The target is a bacterial DUF1858 domain-containing protein: MITKDMTVGQVLRSYPQTVQTFLELGMHCLGCPSSTMESIEGAALTHGKKPDELVEKLNKVIAAN

The starting antibody Fv, numbered sequentially along each chain, is: VH: EVQLVESGGGLVQPGGSLRLSCAASGFTFSSFWMNWVRQAPGKGLEWVGEILDKQLSYTTHYAESVKGRFTISRDDSKNSLYLQMNSLKTEDTAVYYCARDNVGGPDAPEERNESGPWGQGTTVTVSS VL: DIVMTQTPLSLSVTPGQPASISCKSSQSLPEWVLRMFLNWVLQKPGQSPQRLIYEASNRASGVPDRFSGSGSGTDFTLKISRVEAEDVGVYYCMQELLHITFGQGTKLEIK

Co-folded model of the target and the binder:
């Protein structure tokens, strides 16, 4: 179960199927301020999204197998 | 300052067993995934295996060359990482390093710009 | 498993000259993902490995600015703008996205 306090790096390594969700958030270019150490909450806020909405979307992706 | 200190190395005969330990300090050990990496004499670095954090049920993964013979465990209350090595072979002869994974938990500071969250290593020699 | 392939495996450089090491991965994951987990590691003679570069292009603390990393997709490069005597050792590219895997290492020597 993904929580908003997990880092982007933890989620990507634990659940590689989440890559597309982060890409849609805007994490897709070399030199962007994205970091594996950024929390899911921080990533959401940095990209103008609600943290709870991002967490819910991520958890739906991993539940779909 | 981050410190990782390996111990438990020594000389052992083929087929024997040995248990390595890694004492961690200077960071929130329970928030990080941990790895064992080895280096045979005159050879390059080889990943041995990993152990994840409690949130991921302490899941372990192993290199094919050691799967079924080595077991990684951790004790977060003691800030310690372990490697149980069974059925040792001469090709297991190496310096063994414990290494902190780059990925940290929500409370971890941004420590990936620090050089060397690696221990100094402990030497295992498997020889008859 | 992601296989990391380094070239060259050995490099002999006159002090003050540049050096360049290439690393290619076997994995075709989206290139920005692999970049986020690509490191360069140096092992000086008689020492433990130390990280030079993380996230493909960020220098670790205390690493001189003559070291730079670049690349995307499956192709990554470490450059040393002017090699110095203390730069001798073995350089590894290392990915940590899908377990840790290392390139074969590139031994840098001064000639």
């Amino acid at each position: 179960m993904i929580t908003k306090d997990m880092t982007v790096g933890q989620v990507l390594r634990s659940y590689p199927q989440t890559v597309q969700t982060f890409l849609e958030l805007g994490m897709h270019c070399l030199g962007c301020p994205s970091s594996t150490m950024e929390s899911i909450e921080g990533a959401a806020l940095t990209h103008g999204k609600k943290p709870d909405e991002l967490v819910e979307k991520l958890n739906k992706v991993i539940a779909a197998n | 300052e981050v410190q990782l200190v390996e111990s438990g190395g020594g000389l052992v005969q083929p087929g024997g067993s040995l248990r390595l330990s890694c004492a961690a300090s200077g960071f929130t050990f329970s928030s990080f995934w941990m790895n064992w990496v080895r280096q045979a004499p005159g050879k390059g670095l080889e990943w041995v295996g990993e152990i994840l954090d409690k949130q991921l049920s302490y899941t372990t993964h192993y290199a094919e060359s050691v799967k079924g013979r080595f077991t990684i465990s951790r004790d977060d209350s003691k800030n310690s990482l372990y490697l149980q090595m069974n059925s040792l072979k001469t090709e297991d002869t190496a310096v063994y390093y414990c290494a902190r994974d780059n990925v940290g938990g929500p409370d971890a500071p941004e420590e990936r710009n620090e050089s060397g969250p690696w221990g100094q290593g402990t030497t295992v020699t498997v020889s008859s | 498993d992601i296989v990391m392939t380094q070239t060259p495996l050995s490099l002999s450089v006159t002090p003050g000259q540049p050096a360049s090491i290439s690393c290619k991965s076997s994995q075709s994951l989206p290139e920005w993902v692999l970049r986020m987990f690509l490191n360069w590691v140096l092992q000086k003679p008689g020492q433990s490995p130390q990280r030079l570069i993380y996230e493909a292009s960020n220098r670790a603390s205390g690493v001189p600015d003559r070291f730079s990393g670049s690349g995307s997709g499956t192709d990554f490069t470490l450059k040393i703008s002017r090699v110095e005597a203390e730069d001798v050792g073995v350089y590894y590219c290392m990915q940590e996205l899908l377990h840790i895997t290392f390139g074969q290492g590139t031994k840098l020597e001064i000639k």

Every structure and every shift in binding described here comes from computation, not from measurement.

What does shortening an acidic side chain in CDR-L3 with light E96D do? Computed binding stays about level, and the starting design remains the current lead. Aspartate keeps the charge of glutamate with one carbon less reach. Neither version can be placed reliably on the target, so there are no contacts to compare.

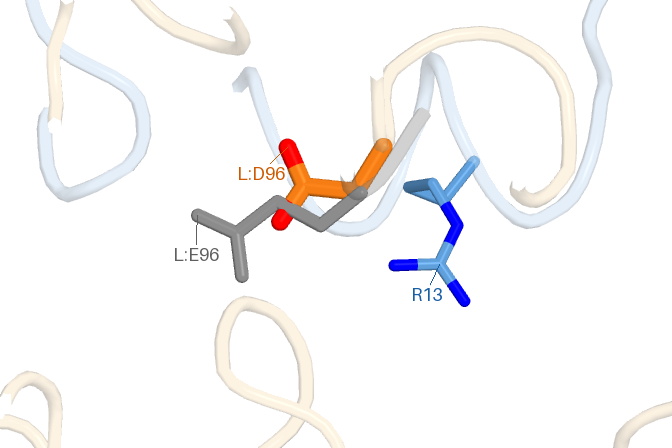
Light E96D is shown with target R13, with the old side chain in gray, the new one in orange and the target in blue. In every panel, a dashed line is a polar contact in that particular model; the description keeps to bonds found in a majority of the models.

How about heavy W33Q, which trades a bulky CDR-H1 ring for a polar amide? The calculation disfavors this swap. The antibody still has no well-defined position on the target, so contacts cannot explain the drop.

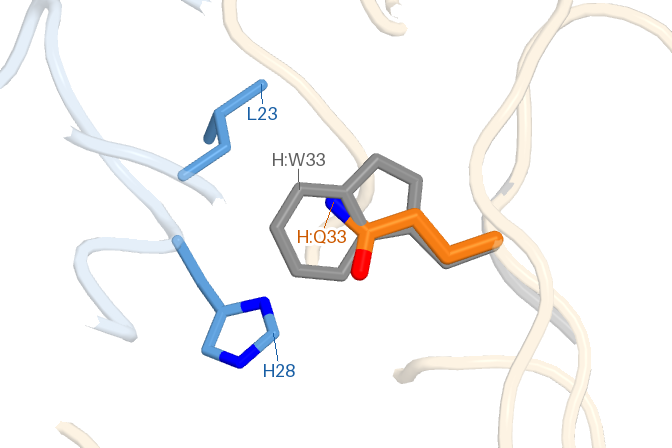
Heavy W33Q appears with target L23 and H28, with the old binder laid onto the new pose.

What if the same position takes a smaller ring, with heavy W33F? Computed binding goes up, and this variant becomes the current lead. A credible binding arrangement appears where there was none, with heavy F33 resting against Q10 and R13 on a target helix. Since glutamine is also smaller than tryptophan, size alone is unlikely to be the reason. A compact, flat, nonpolar face probably suits the carbon stems of these two target side chains.

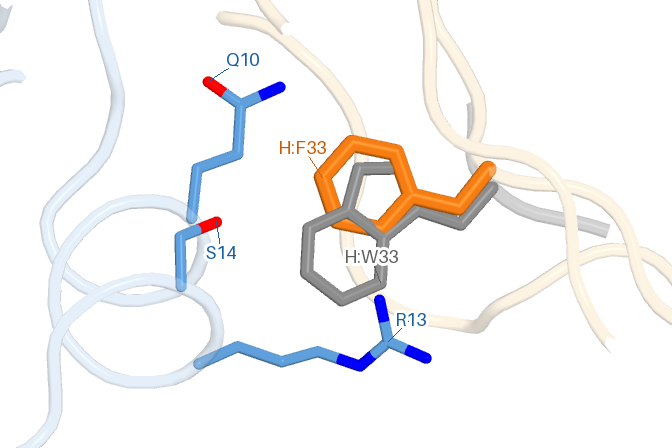
Heavy W33F is shown with target Q10, R13 and S14.

What happens when heavy D101W puts a large aromatic group in CDR-H3? Computed binding goes down. Heavy D101 forms a salt bridge with target R13, and with tryptophan there the model no longer settles on a pose. Lost charge, added bulk or both could be responsible.

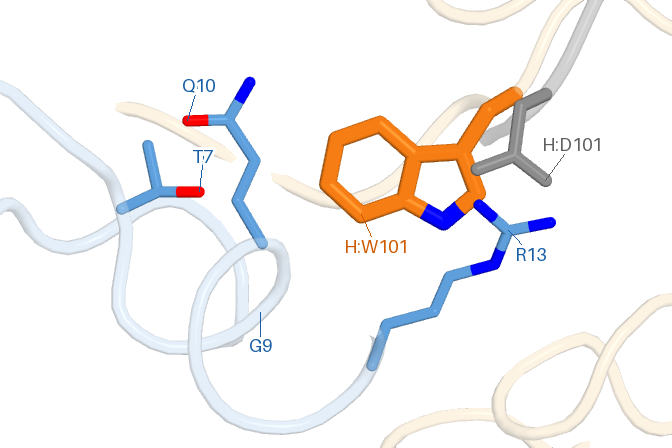
Heavy D101W is laid onto the earlier design's pose, with target T7, G9, Q10 and R13.

And a smaller hydrophobic residue there, heavy D101I? It too is disfavored by the calculation. Isoleucine cannot pair with the charge of target R13, and the placement again becomes uncertain. That two such different shapes both set the design back points toward the missing acid.

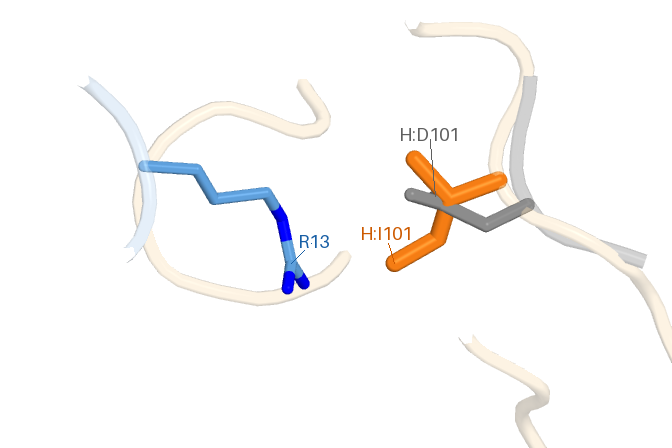
Heavy D101I is drawn with target R13.

How does CDR-H2 respond to heavy Q55L? Computed binding hardly moves, so the current lead keeps its glutamine. That residue hydrogen-bonds to target T3 and lies against target M6, whereas leucine only grazes target M6 and Q10. Heavy P106 picks up a contact with target T7, which may offset the loss.

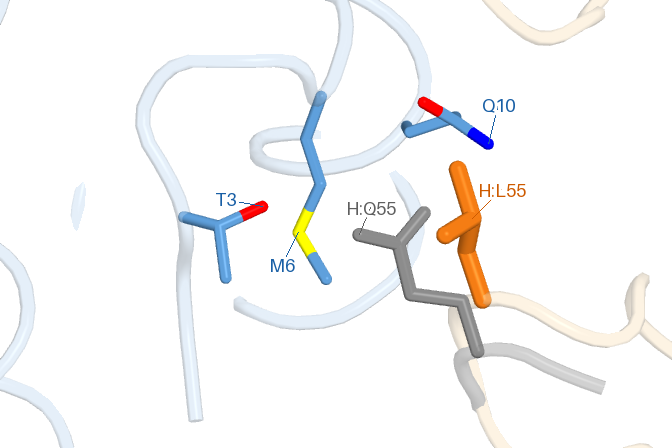
Heavy Q55L appears with target T3, M6 and Q10.

What comes of removing a CDR-L3 side chain altogether, with light L98G? The calculation favors it, and the swap joins heavy W33F in the current lead. Leucine leans on target P16, while glycine uses its backbone to hydrogen-bond with target R13, including to the arginine's own backbone. Glycine's small size and flexibility plausibly let the loop approach more closely.

The surroundings shift too. Light L97 now meets target P16, light P30 meets target V19, and light W32 reaches target L30. In exchange, heavy Q55 leaves target M6, light F37 leaves target T36, and heavy G104 loses its backbone hydrogen bond to target T7.

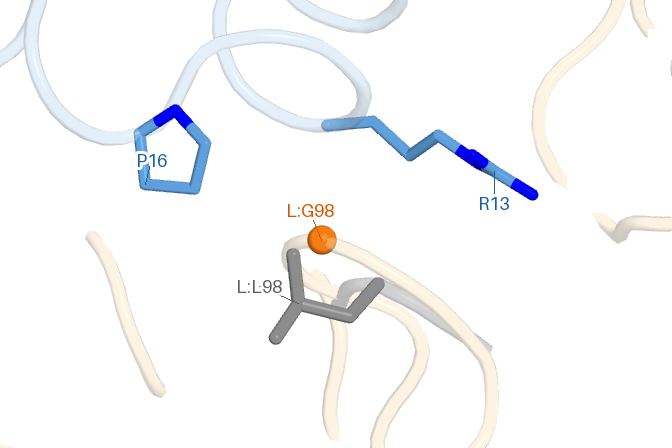
Light L98G is shown with target R13 and P16.

What does an aromatic ring in CDR-H2 do, as in heavy L56F? Computed binding rises, and this swap is carried forward as well. Leucine rests on target M6 alone, but phenylalanine spreads across target M6, Q10, S14 and Y15. The broader ring seems to cover a surface that leucine leaves mostly unused. Heavy Q55 also regains target M6, and the hydrogen bond from heavy G104 to target T7 returns.

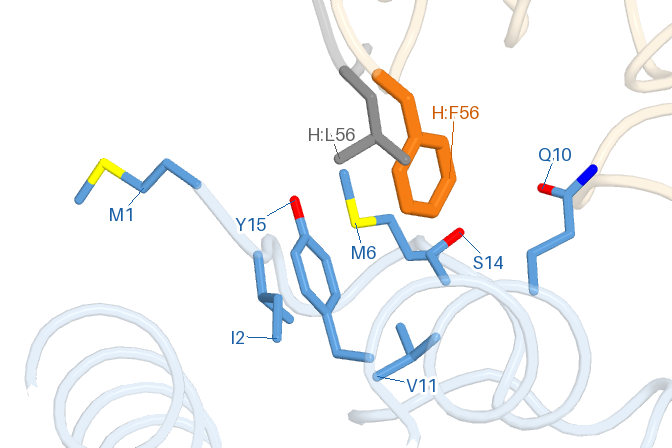
Heavy L56F is drawn among target residues including M6, Q10, S14 and Y15.

What if a CDR-H3 glycine gains a side chain, through heavy G104L? Computed binding falls. The backbone bond to target T7 survives and leucine adds packing against target M37, while heavy V103 and P106 gain contacts with target R13 and T7, respectively. However, the backbone of heavy S31 loses its hydrogen bond to target Q10. The contacts alone do not clearly explain the result, though that loss or strain in the loop may outweigh the extra packing.

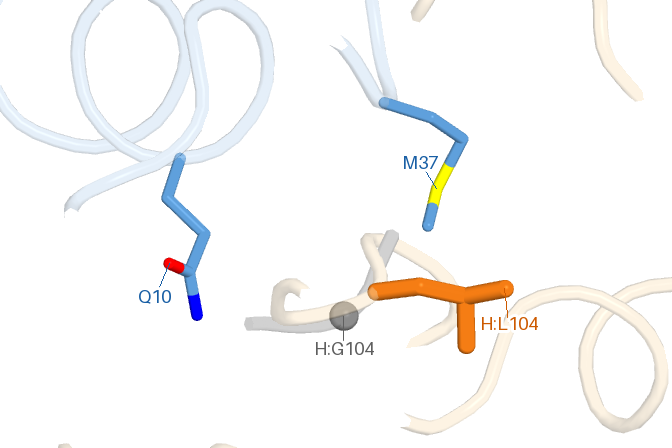
Heavy G104L appears with target Q10 and M37.

How does a proline in CDR-L2 fare, with light E55P? The calculation shows no real preference, and the current lead stands. Glutamate only brushes target T36, and proline makes no lasting contact, which suggests a peripheral position. Gains and losses elsewhere may cancel: light W32, for instance, trades target L23 for target P16.

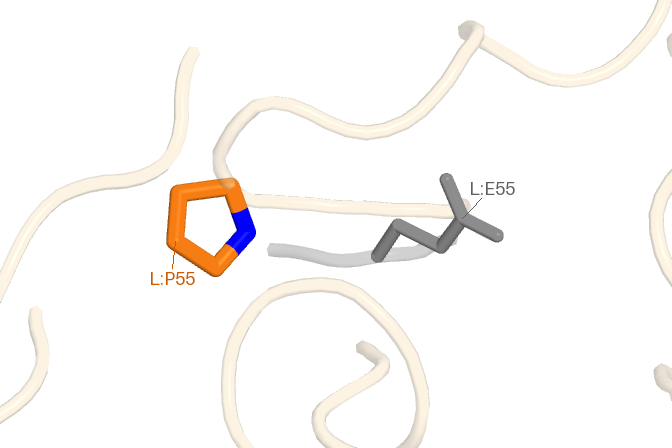
Light E55P is shown with the old binder laid onto the new pose and no target residue near enough to draw.

What about a polar ring at heavy position 101, with D101H? Computed binding drops sharply. The salt bridge to target R13 gives way to a complex with no dependable pose. Histidine can form hydrogen bonds but lacks a negative charge, so together with tryptophan and isoleucine it suggests that the carboxylate is what matters here.

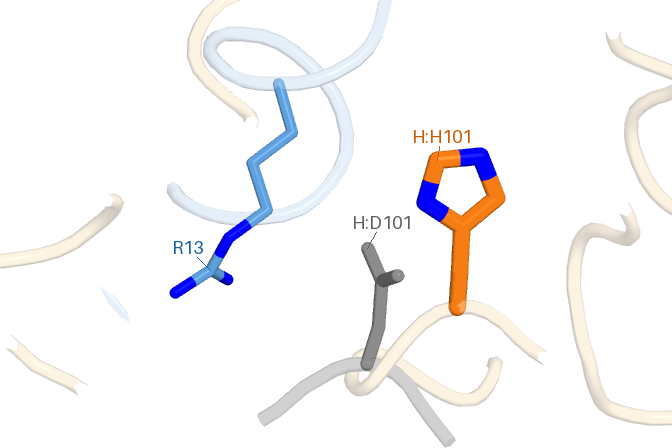
Heavy D101H is drawn with target R13.

What follows when heavy F56N replaces the CDR-H2 ring with a small amide? The variant is strongly disfavored by the calculation. Where phenylalanine covers target M6, Q10, S14 and Y15, asparagine merely skims M6 and Y15, probably because it is too short and polar for this patch. Neighboring heavy Q55 also loses its hold on target D5 and M6.

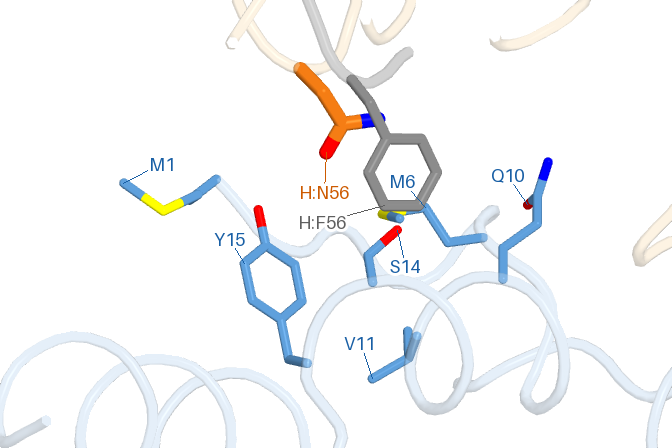
Heavy F56N appears among target residues including M6, Q10, S14 and Y15.

And a flexible, nonpolar side chain there, heavy F56M? Computed binding again goes down steeply. Methionine keeps contact with target M6, Q10 and Y15 but not S14, and the bond between heavy S31 and target Q10 disappears. These are modest changes for so large a drop. With leucine, asparagine and methionine all trailing phenylalanine, the site appears to prefer a rigid, flat ring over hydrophobicity alone.

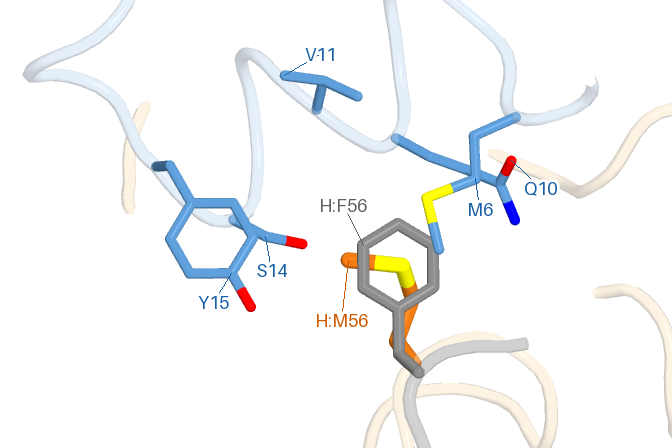
Heavy F56M is shown with target M6, Q10, V11, S14 and Y15.

How does the next CDR-H3 glycine take to leucine, in heavy G105L? The swap lowers computed binding. Glycine sits lightly against target T7 and Q10, while leucine makes only a glancing contact with target M37. Heavy S31, D53 and V103 all lose their contacts with target Q10, suggesting that the added bulk disturbs the network around that glutamine.

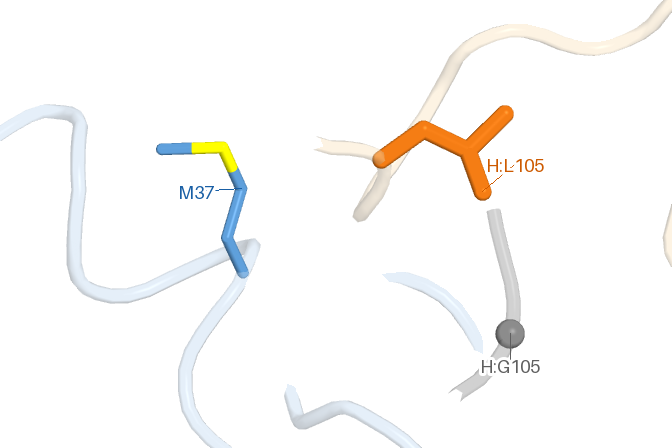
Heavy G105L appears with target M37, with the old binder laid onto the new pose.

What does exchanging a CDR-H2 acid for valine, heavy E50V, bring? A large fall in computed binding. Glutamate forms a salt bridge with target R13, which the short, uncharged valine scarcely reaches. Backbone hydrogen bonds to target Q10 and T7 are lost too. Heavy D101 is still present, so the arginine seems best served by both acids together.

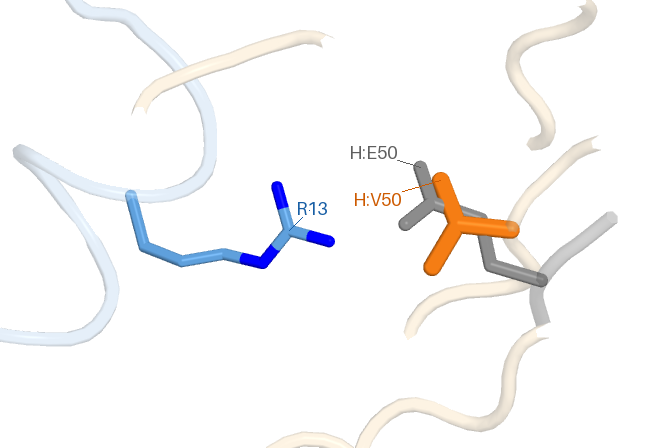
Heavy E50V is drawn with target R13.

How does the original tryptophan behave in the current lead, through heavy F33W? The calculation disfavors its return. It lies against target Q10 and R13, as phenylalanine does, but heavy S31 and D53 lose their hydrogen bonds to target Q10, and heavy F56 parts from target Y15. The larger ring apparently fits at its neighbors' expense.

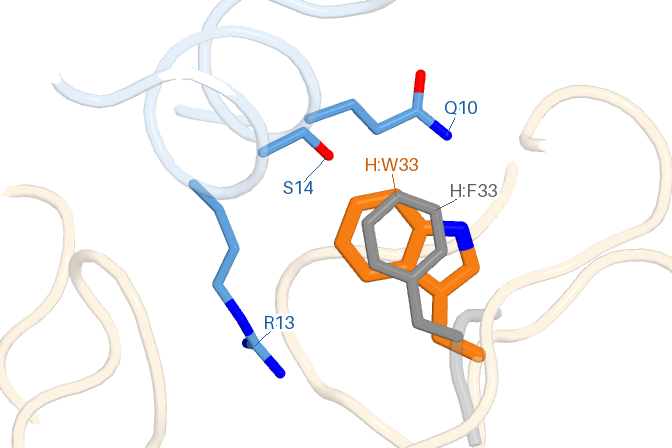
Heavy F33W is shown with target Q10, R13 and S14.

The best design overall combines heavy W33F, heavy L56F and light L98G. Its computed binding is far above that of the start, although the predicted interface is only moderately certain.

Its sequence is: VH: EVQLVESGGGLVQPGGSLRLSCAASGFTFSSFFMNWVRQAPGKGLEWVGEILDKQFSYTTHYAESVKGRFTISRDDSKNSLYLQMNSLKTEDTAVYYCARDNVGGPDAPEERNESGPWGQGTTVTVSS VL: DIVMTQTPLSLSVTPGQPASISCKSSQSLPEWVLRMFLNWVLQKPGQSPQRLIYEASNRASGVPDRFSGSGSGTDFTLKISRVEAEDVGVYYCMQELGHITFGQGTKLEIK

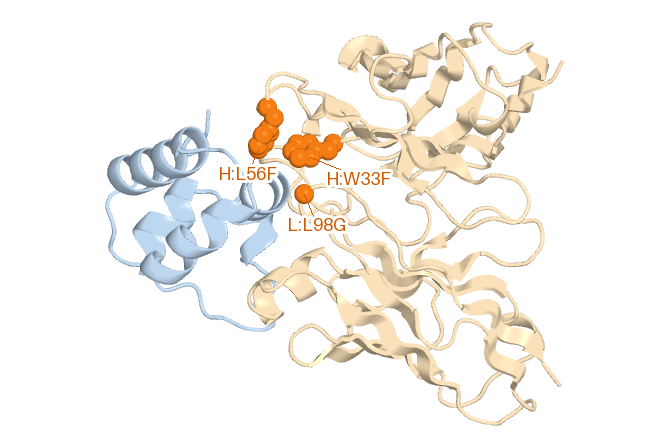
The whole final complex is shown with the target in pale blue, the binder in pale orange and the side chains that differ from the start as orange spheres.

For this target, the predictions favor a binder built around target R13 and Q10. The arginine is held by acids at heavy 50 and 101 and by the backbone of a glycine at light 98. Phenylalanine at heavy 33 lies against both target residues, while heavy S31 and D53 hydrogen-bond to the glutamine. Another phenylalanine, at heavy 56, is preferred over the patch formed by target M6, Q10, S14 and Y15. Nonpolar CDR-L1 residues, including light W32, M36 and F37, cover the surface around target L12 in the model, though no variant tests them directly.

The predictions argue against removing either acid, replacing either phenylalanine with a non-aromatic residue, enlarging heavy 33 to tryptophan, or putting leucine in place of heavy G104 or G105. They are more tolerant of the swaps tried at heavy 55 and light 55. Extra packing elsewhere is not expected to help if it costs the hydrogen bonds to target Q10.